# Designing a minibinder against an acylphosphatase-like protein

The target is an acylphosphatase-like domain-containing protein from a marine sediment metagenome.

Target sequence: MVDKYVHIKVKGYVHGVGFRFYAIRYADKLNINGTVRNKYDGSVEIYAEGKEEDINKFIEVIRTGPRSAVIKEVIIDEYKKSRDYNTFDIIF

Starting binder sequence: SKEEKKKERREEMIRDLKILRRYLKKMLEFLIRIKKKIRKLLSNGDPESESDSEESSSEKLRAQIRFDIKDLIYGVKDAIKFVLFLIEKALSQ

Predicted structure:
Amino acid sequence: MVDKYVHIKVKGYVHGVGFRFYAIRYADKLNINGTVRNKYDGSVEIYAEGKEEDINKFIEVIRTGPRSAVIKEVIIDEYKKSRDYNTFDIIF
Amino acid sequence: SKEEKKKERREEMIRDLKILRRYLKKMLEFLIRIKKKIRKLLSNGDPESESDSEESSSEKLRAQIRFDIKDLIYGVKDAIKFVLFLIEKALSQ
């Protein structure tokens, strides 16, 4: 049952380092729905929806990041209204 | 059991390959969108703009295209890194 919805912004050297595949792969493992995309300001933006315990695990995975990433800041904001994602997808 | 673990690794690899396939399809869709933006820019750029709003709109479109091309390159880099990860995993059994 999906009961937690978070917006995650990852700042640092996070483009071109495999971050989007890393996010997709762990989202599949943890049954997380949502999206991941690169932003103009150099950040990675993630919308993630799932069970609270799985979302909490996903957040810790994102804080770690793939080997090539240099993560300087992770900003997490919970939102109230589901965006009704039924997959976890990349948005270009 | 050894046979169950081998089956699990094979199934995981299939899931990872499906992720790669889905990603490449979205990259193709993205490339098509970039092509449409370039066609729009070339169409808008033929006559000289007489208004600030048309020039500002054209500048925004150029900026979008610049970022999209950069992100396409990053998308290819991401895919190459993922393929290398899959090869390494396959070799380690």

All structures and outcomes here are computed by a model, and no binding has been measured.

## 1. A63K

Ala63, on the binder's second helix, makes no lasting contact with the target. What does a lysine do here?

Prediction: Binding is essentially unchanged. Lys63 finds no steady partner either, so the added charge probably has little to act on. The starting design remains the incumbent, the best so far and the basis for the next candidate.

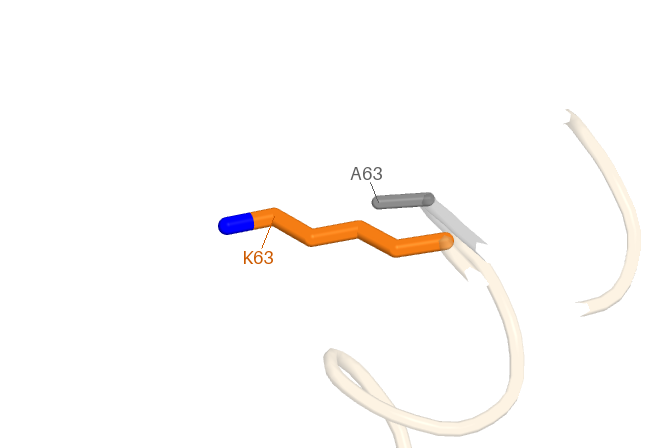
A63K is shown with no target residue near enough to draw; close-ups use gray for the old side chain, orange for the new and blue for target residues. In every panel, a dashed line is a polar contact in that particular model; the text counts only contacts that most of the models share.

## 2. Y74H and A79K

The binder's Tyr74 rests against the target's His15 and Gly16, and its Ala79 against Phe21. What if they become histidine and lysine?

Prediction: The loss is large, and the candidate is dropped. The model cannot place the binder reliably, so its contacts are unknown. A long, charged lysine may fit poorly beside the Phe21 ring, but either mutation could be responsible.

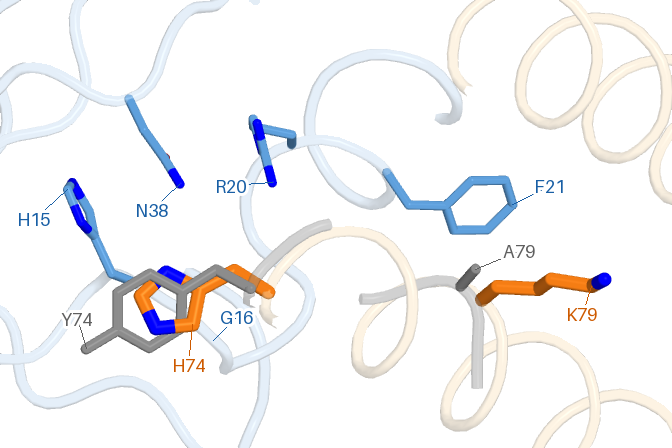
Y74H and A79K with target residues His15, Gly16, Arg20, Phe21 and Asn38.

## 3. L20R

Leu20, on the binder's first helix, lies against the target's Phe21. How does arginine compare?

Prediction: Binding is much weaker, and the incumbent stays. The new arginine holds no steady contact, and the binder's Ala79 also loses touch with Phe21. Putting a charge in place of leucine likely disrupts the nonpolar packing around that ring.

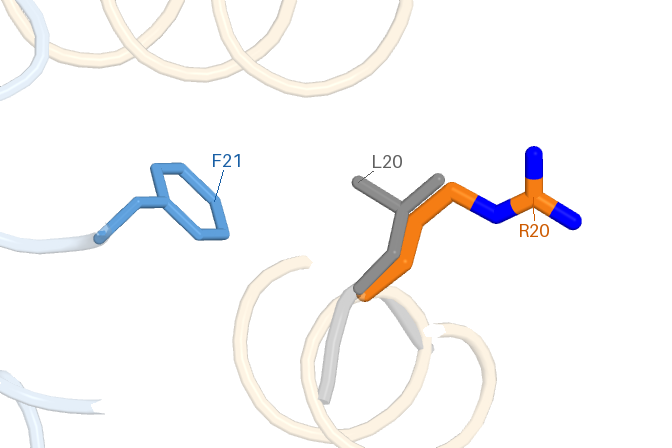
L20R beside the target's Phe21.

## 4. Y23F and Y74D

The binder's Tyr23 sits among the target's Phe21, Ile90 and Phe92, while Tyr74 meets His15 and Gly16. What follows from phenylalanine at 23 and aspartate at 74?

Prediction: The effect is positive, and this candidate becomes the incumbent. Both new residues keep the same partners. Shedding a hydroxyl may suit the nonpolar surroundings of position 23, and a short acid may suit the backbone NH groups of the target's loop. Their separate contributions are unknown.

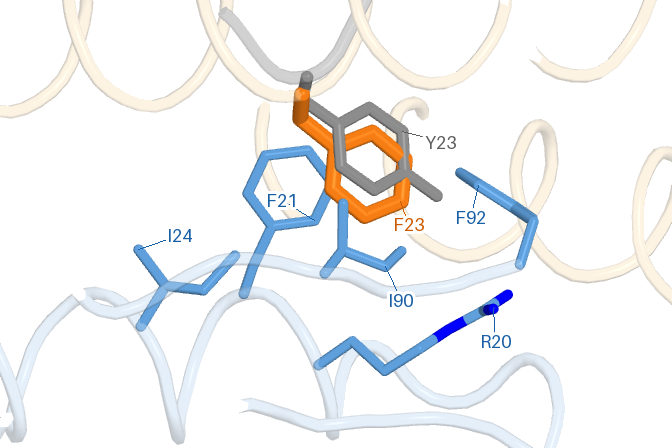
Y23F with target residues Arg20, Phe21, Ile24, Ile90 and Phe92.

## 5. L20Q and K77A

The binder's Leu20 touches the target's Phe21, and Lys77 leans on Gly16. What is the effect of glutamine and alanine in their places?

Prediction: The pair is expected to reduce affinity sharply and is not kept. Gln20 still meets Phe21, but Ala77 only grazes Gly16. New hydrogen bonds from the binder's Lys70 and Lys81 to the target's His15 and Gly16 backbone do not compensate. As with L20R, polarity beside Phe21 is a plausible cause, though K77A may contribute.

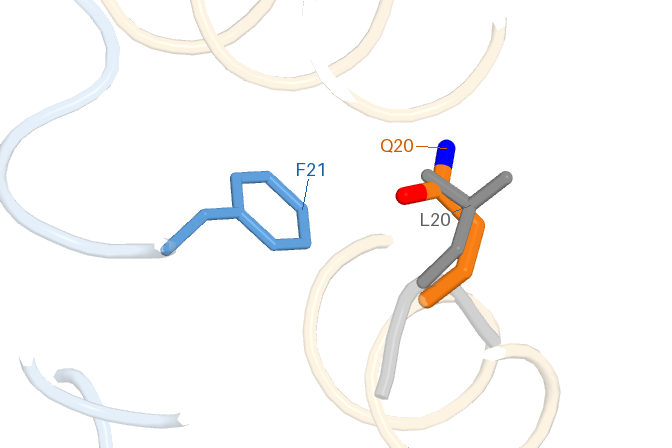
L20Q next to the target's Phe21.

## 6. F30Y and K81R

The binder's Phe30 contacts the target's Phe92, while Lys81 touches Val17 and hydrogen-bonds to Ser68. How do tyrosine and arginine fare?

Prediction: Binding is weaker, so the incumbent holds. Tyr30 stays on Phe92, and Arg81 keeps both partners while adding a hydrogen bond to the Gly16 backbone. The binder's Lys26 loses contact with Phe92, but these changes do not clearly explain the result.

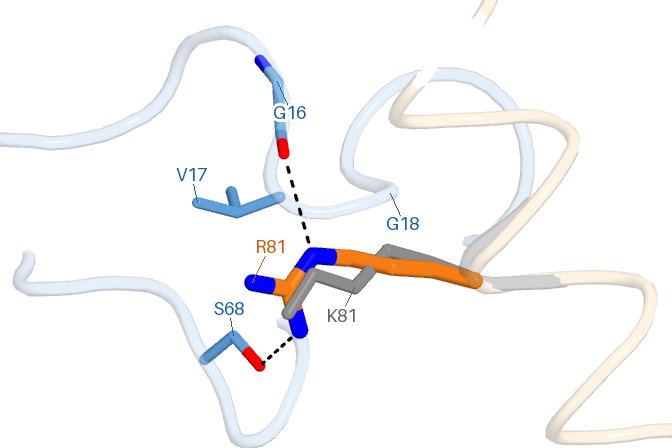
K81R with target residues Gly16, Val17, Gly18 and Ser68.

## 7. F67D

Phe67, on the binder's second helix, lies across the target's Lys39 and Tyr40. What happens when the ring gives way to aspartate?

Prediction: The effect is neutral, and the mutation is not adopted. Asp67 keeps the Tyr40 contact but loses Lys39, while the binder's neighboring Asp68 gains a hydrogen bond to Tyr40. Polar contacts may make up for the missing ring.

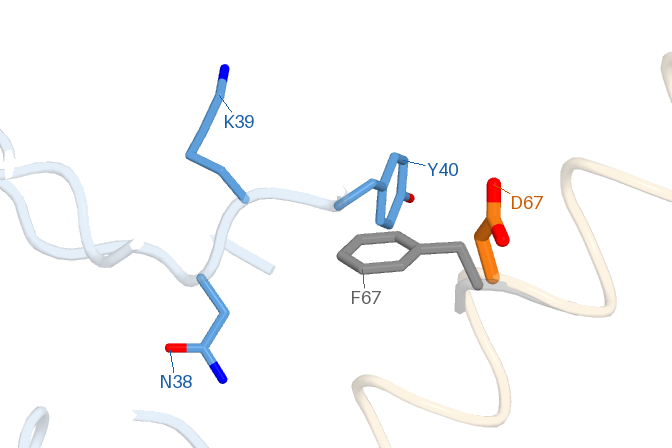
F67D with target residues Asn38, Lys39 and Tyr40.

## 8. M27Y and D71M

The binder's Met27 and Asp71 both touch the target's Phe92, and Asp71 also forms a salt bridge with Arg20 and a hydrogen bond with Asn38. What do tyrosine at 27 and methionine at 71 bring?

Prediction: They bring a large loss and are discarded. No reliable bound arrangement emerges. Methionine cannot form the salt bridge, and tyrosine may crowd Phe92; either could account for the result.

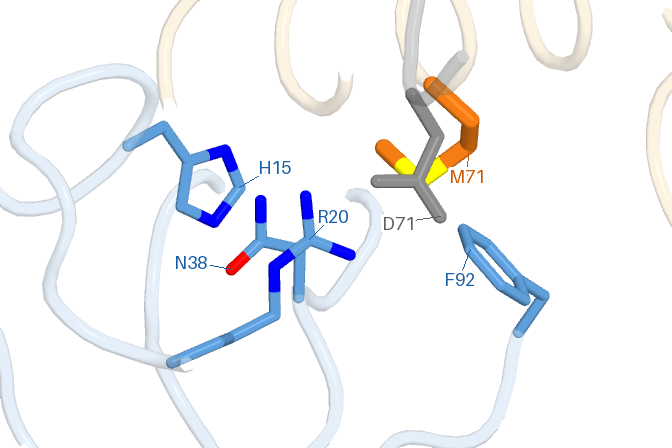
D71M with target residues His15, Arg20, Asn38 and Phe92.

## 9. E12N and D71Y

The binder's Glu12 pairs with the target's Arg25 and Lys29, and Asp71 engages Arg20, Asn38 and Phe92. What if they become asparagine and tyrosine?

Prediction: The effect is strongly negative, leaving the incumbent in place. Asn12 has no steady partner, and Tyr71 rests on Asn38 and Phe92 without the aspartate's polar bonds. The binder's Asp16 also loses its salt bridge to Arg25. Reduced charge pairing is a likely cause, though it cannot be pinned on one mutation.

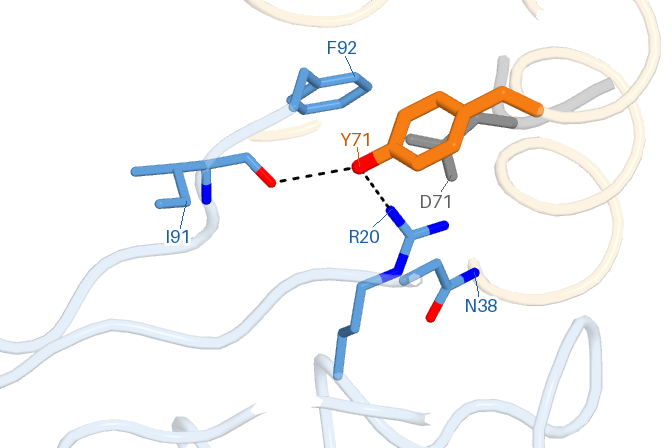
D71Y with target residues Arg20, Asn38, Ile91 and Phe92.

## 10. R33H and F67Y

The binder's Arg33 hydrogen-bonds to the backbone of the target's Phe92, and Phe67 covers Lys39 and Tyr40. How do histidine and tyrosine compare?

Prediction: There is no clear difference, and the incumbent is retained. His33 loses steady contact, while Tyr67 keeps both partners and adds a hydrogen bond to the Tyr40 backbone. The changes may offset each other, or both may matter little.

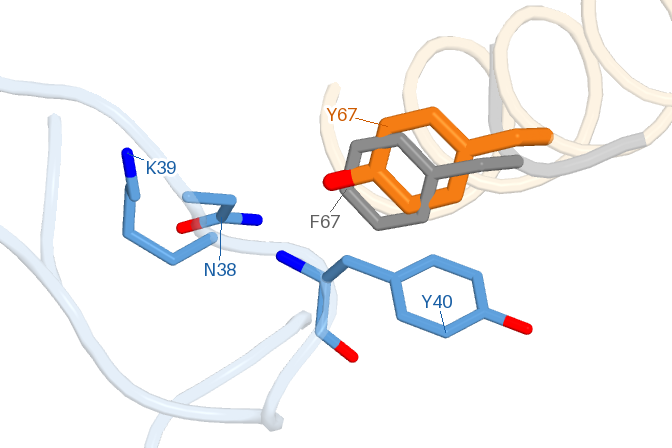
F67Y with target residues Asn38, Lys39 and Tyr40.

## 11. D74E

The binder's Asp74 sits against the target's His15 and Gly16. What does the same charge do on a longer side chain?

Prediction: Glutamate is expected to reduce affinity, so aspartate stays. Glu74 keeps both contacts and even adds a hydrogen bond to the Gly16 backbone. The contacts do not explain the loss; perhaps the longer, more flexible chain is harder to settle against this loop.

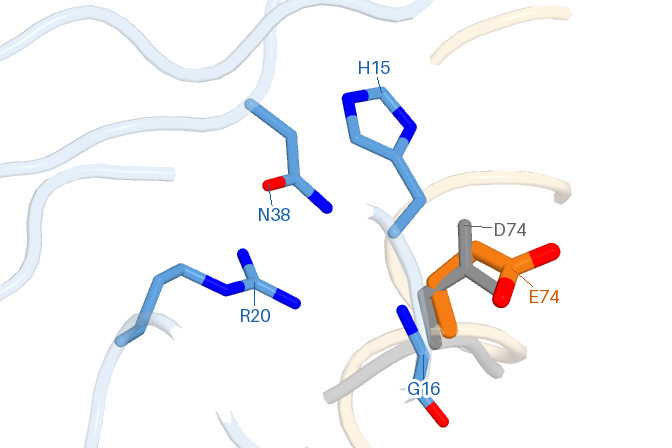
D74E with target residues His15, Gly16, Arg20 and Asn38.

## 12. R33E and F82L

The binder's Arg33 reaches the backbone of the target's Phe92, and Phe82 spans Phe21 and Arg25. What comes of glutamate at 33 and leucine at 82?

Prediction: Binding is far weaker, and neither mutation is kept. Glu33 has no lasting contact, and Leu82 touches Phe21 but not Arg25. The binder's Leu20 and Phe23 also come away from Phe21. The smaller leucine may unsettle that cluster, although the charge reversal at 33 could also be costly.

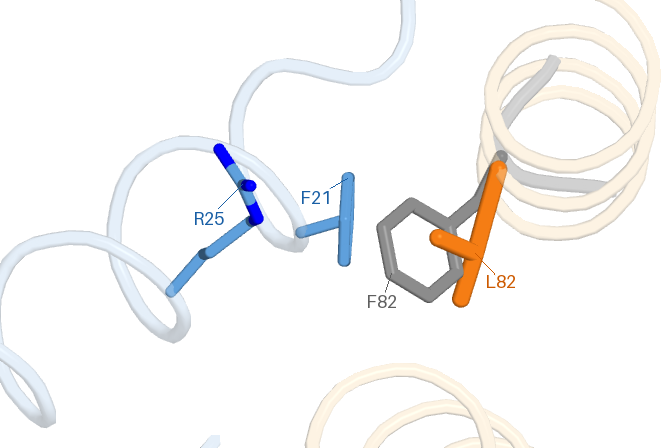
F82L with target residues Phe21 and Arg25.

## 13. R22M

The binder's Arg22 forms salt bridges with the target's Asp28 and Asp89 and a hydrogen bond to the Phe88 backbone. What changes with methionine?

Prediction: Affinity stays about level, and the incumbent is unchanged. Met22 settles against the target's Ile24, while the binder's Arg15 picks up Asp28. These new contacts may balance the ones given up.

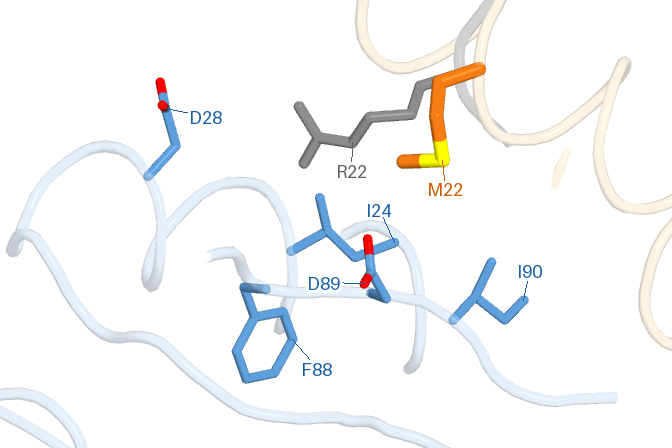
R22M with target residues Ile24, Asp28, Phe88, Asp89 and Ile90.

## 14. K81R

The binder's Lys81 contacts the target's Val17 and Ser68, hydrogen-bonding to the latter. What does arginine do as the only mutation?

Prediction: The effect is negative, so lysine remains. Arg81 still touches Val17 and bonds to Ser68, leaving no obvious explanation, though its bulkier tip may fit less well. This mutation could account for the loss in candidate 6, so the effect of F30Y remains uncertain.

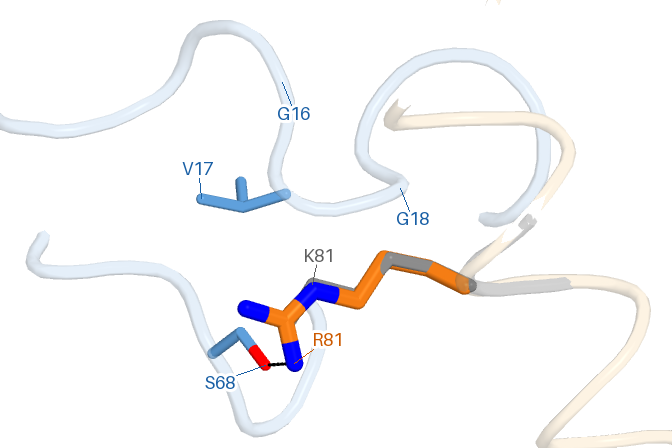
K81R with the target's Gly16, Val17, Gly18 and Ser68.

## 15. A79T

Ala79, on the binder's second helix, touches the target's Phe21. How does threonine perform there?

Prediction: Threonine is expected to enhance affinity, and the candidate takes over as incumbent. Thr79 only brushes Phe21. Elsewhere, the binder's Lys70 gains a hydrogen bond to the target's His15, and Arg22 loses its salt bridge with Asp28. The gain has no clear source in these contacts; a small shift in helix packing is one possibility.

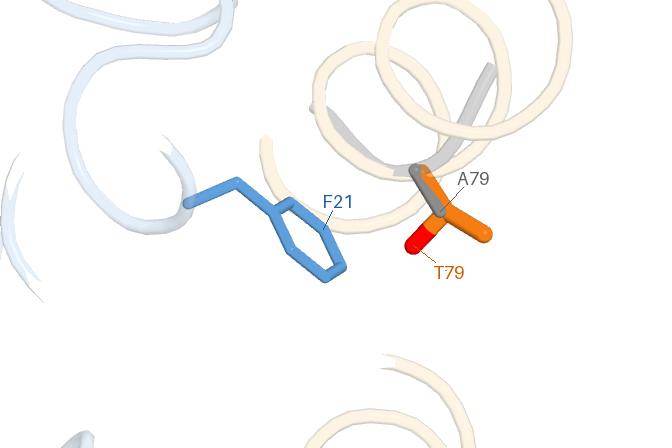
A79T beside the target's Phe21.

## 16. E12Q

The binder's Glu12 forms a salt bridge with the target's Arg25. What does uncharged glutamine do in its place?

Prediction: Binding is much the same, and the mutation is not carried forward. Gln12 only skims the target's Arg25 and Lys29, while the binder's Arg15 pairs with Asp28. The Glu12 salt bridge seems dispensable, which points toward D71Y in candidate 9, although asparagine at 12 is never tested alone.

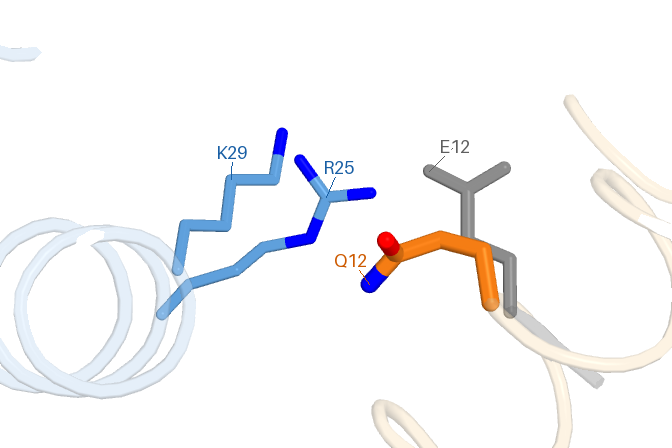
E12Q with target residues Arg25 and Lys29.

## 17. F85M

Phe85, late in the binder's second helix, rests on the target's Arg25. What if it becomes methionine?

Prediction: There is neither a clear gain nor a clear loss, so the incumbent stands. Met85 makes only glancing contact with Arg25, suggesting that the ring adds little here.

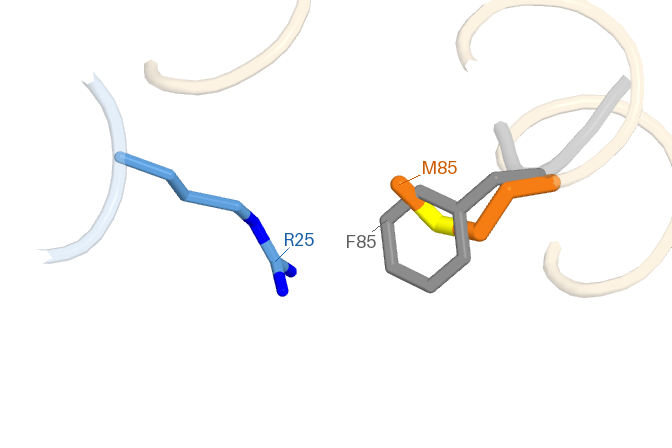
F85M next to the target's Arg25.

## 18. D71S and F82L

The binder's Asp71 bonds with the target's Arg20 and Asn38, and Phe82 lies against Phe21 and Arg25. How do serine and leucine fare together?

Prediction: The loss is large, and the candidate is set aside. Ser71 only grazes Arg20 and Phe92, and Leu82 keeps just Phe21. The binder's Leu20 also leaves Phe21, as it does in candidate 12. Both the missing charge and the missing ring probably matter, in unknown proportion.

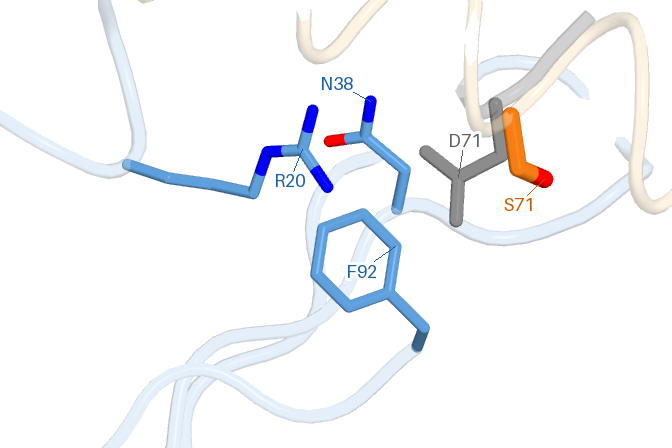
D71S with target residues Arg20, Asn38 and Phe92.

## The final design

The best design overall is candidate 15, carrying Y23F, Y74D and A79T. Its predicted binding is much stronger than that of the starting design, and its interface is modelled with confidence.

Final binder sequence: SKEEKKKERREEMIRDLKILRRFLKKMLEFLIRIKKKIRKLLSNGDPESESDSEESSSEKLRAQIRFDIKDLIDGVKDTIKFVLFLIEKALSQ

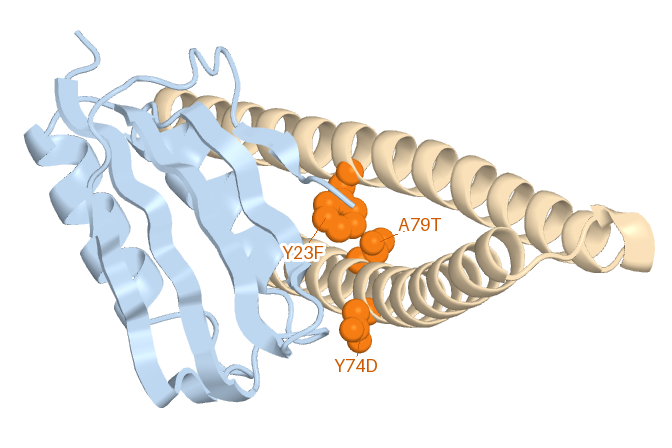
The whole final complex, with the target in pale blue, the binder in pale orange and side chains that differ from the start as orange spheres.

## What does this target want from a binder?

The predictions favor nonpolar packing around the target's Phe21 and Phe92. The binder's Ile19, Leu20, Phe23 and Phe82 surround Phe21, while Phe23, Met27 and Phe30 meet Phe92. Polar or charged residues at 20 and leucine at 82 appear only in candidates with large predicted losses, though only L20R is tested alone. At 79, threonine is favored over alanine, and lysine is suspect.

They also favor short acidic side chains facing the target's His15 to Arg20 loop and Asn38. The binder's Asp71 pairs with Arg20 and bonds to Asn38, and every replacement, always made with a second mutation, comes with a large predicted loss. Asp78, never varied, engages Arg20 and the loop backbone. Aspartate is preferred to glutamate at 74, and lysine to arginine at 81, so longer or bulkier substitutes are best avoided there even when the charge matches.

Binder positions 12, 22, 63, 67 and 85 each accept a single substitution with little predicted change, making them the likeliest places to tolerate variation.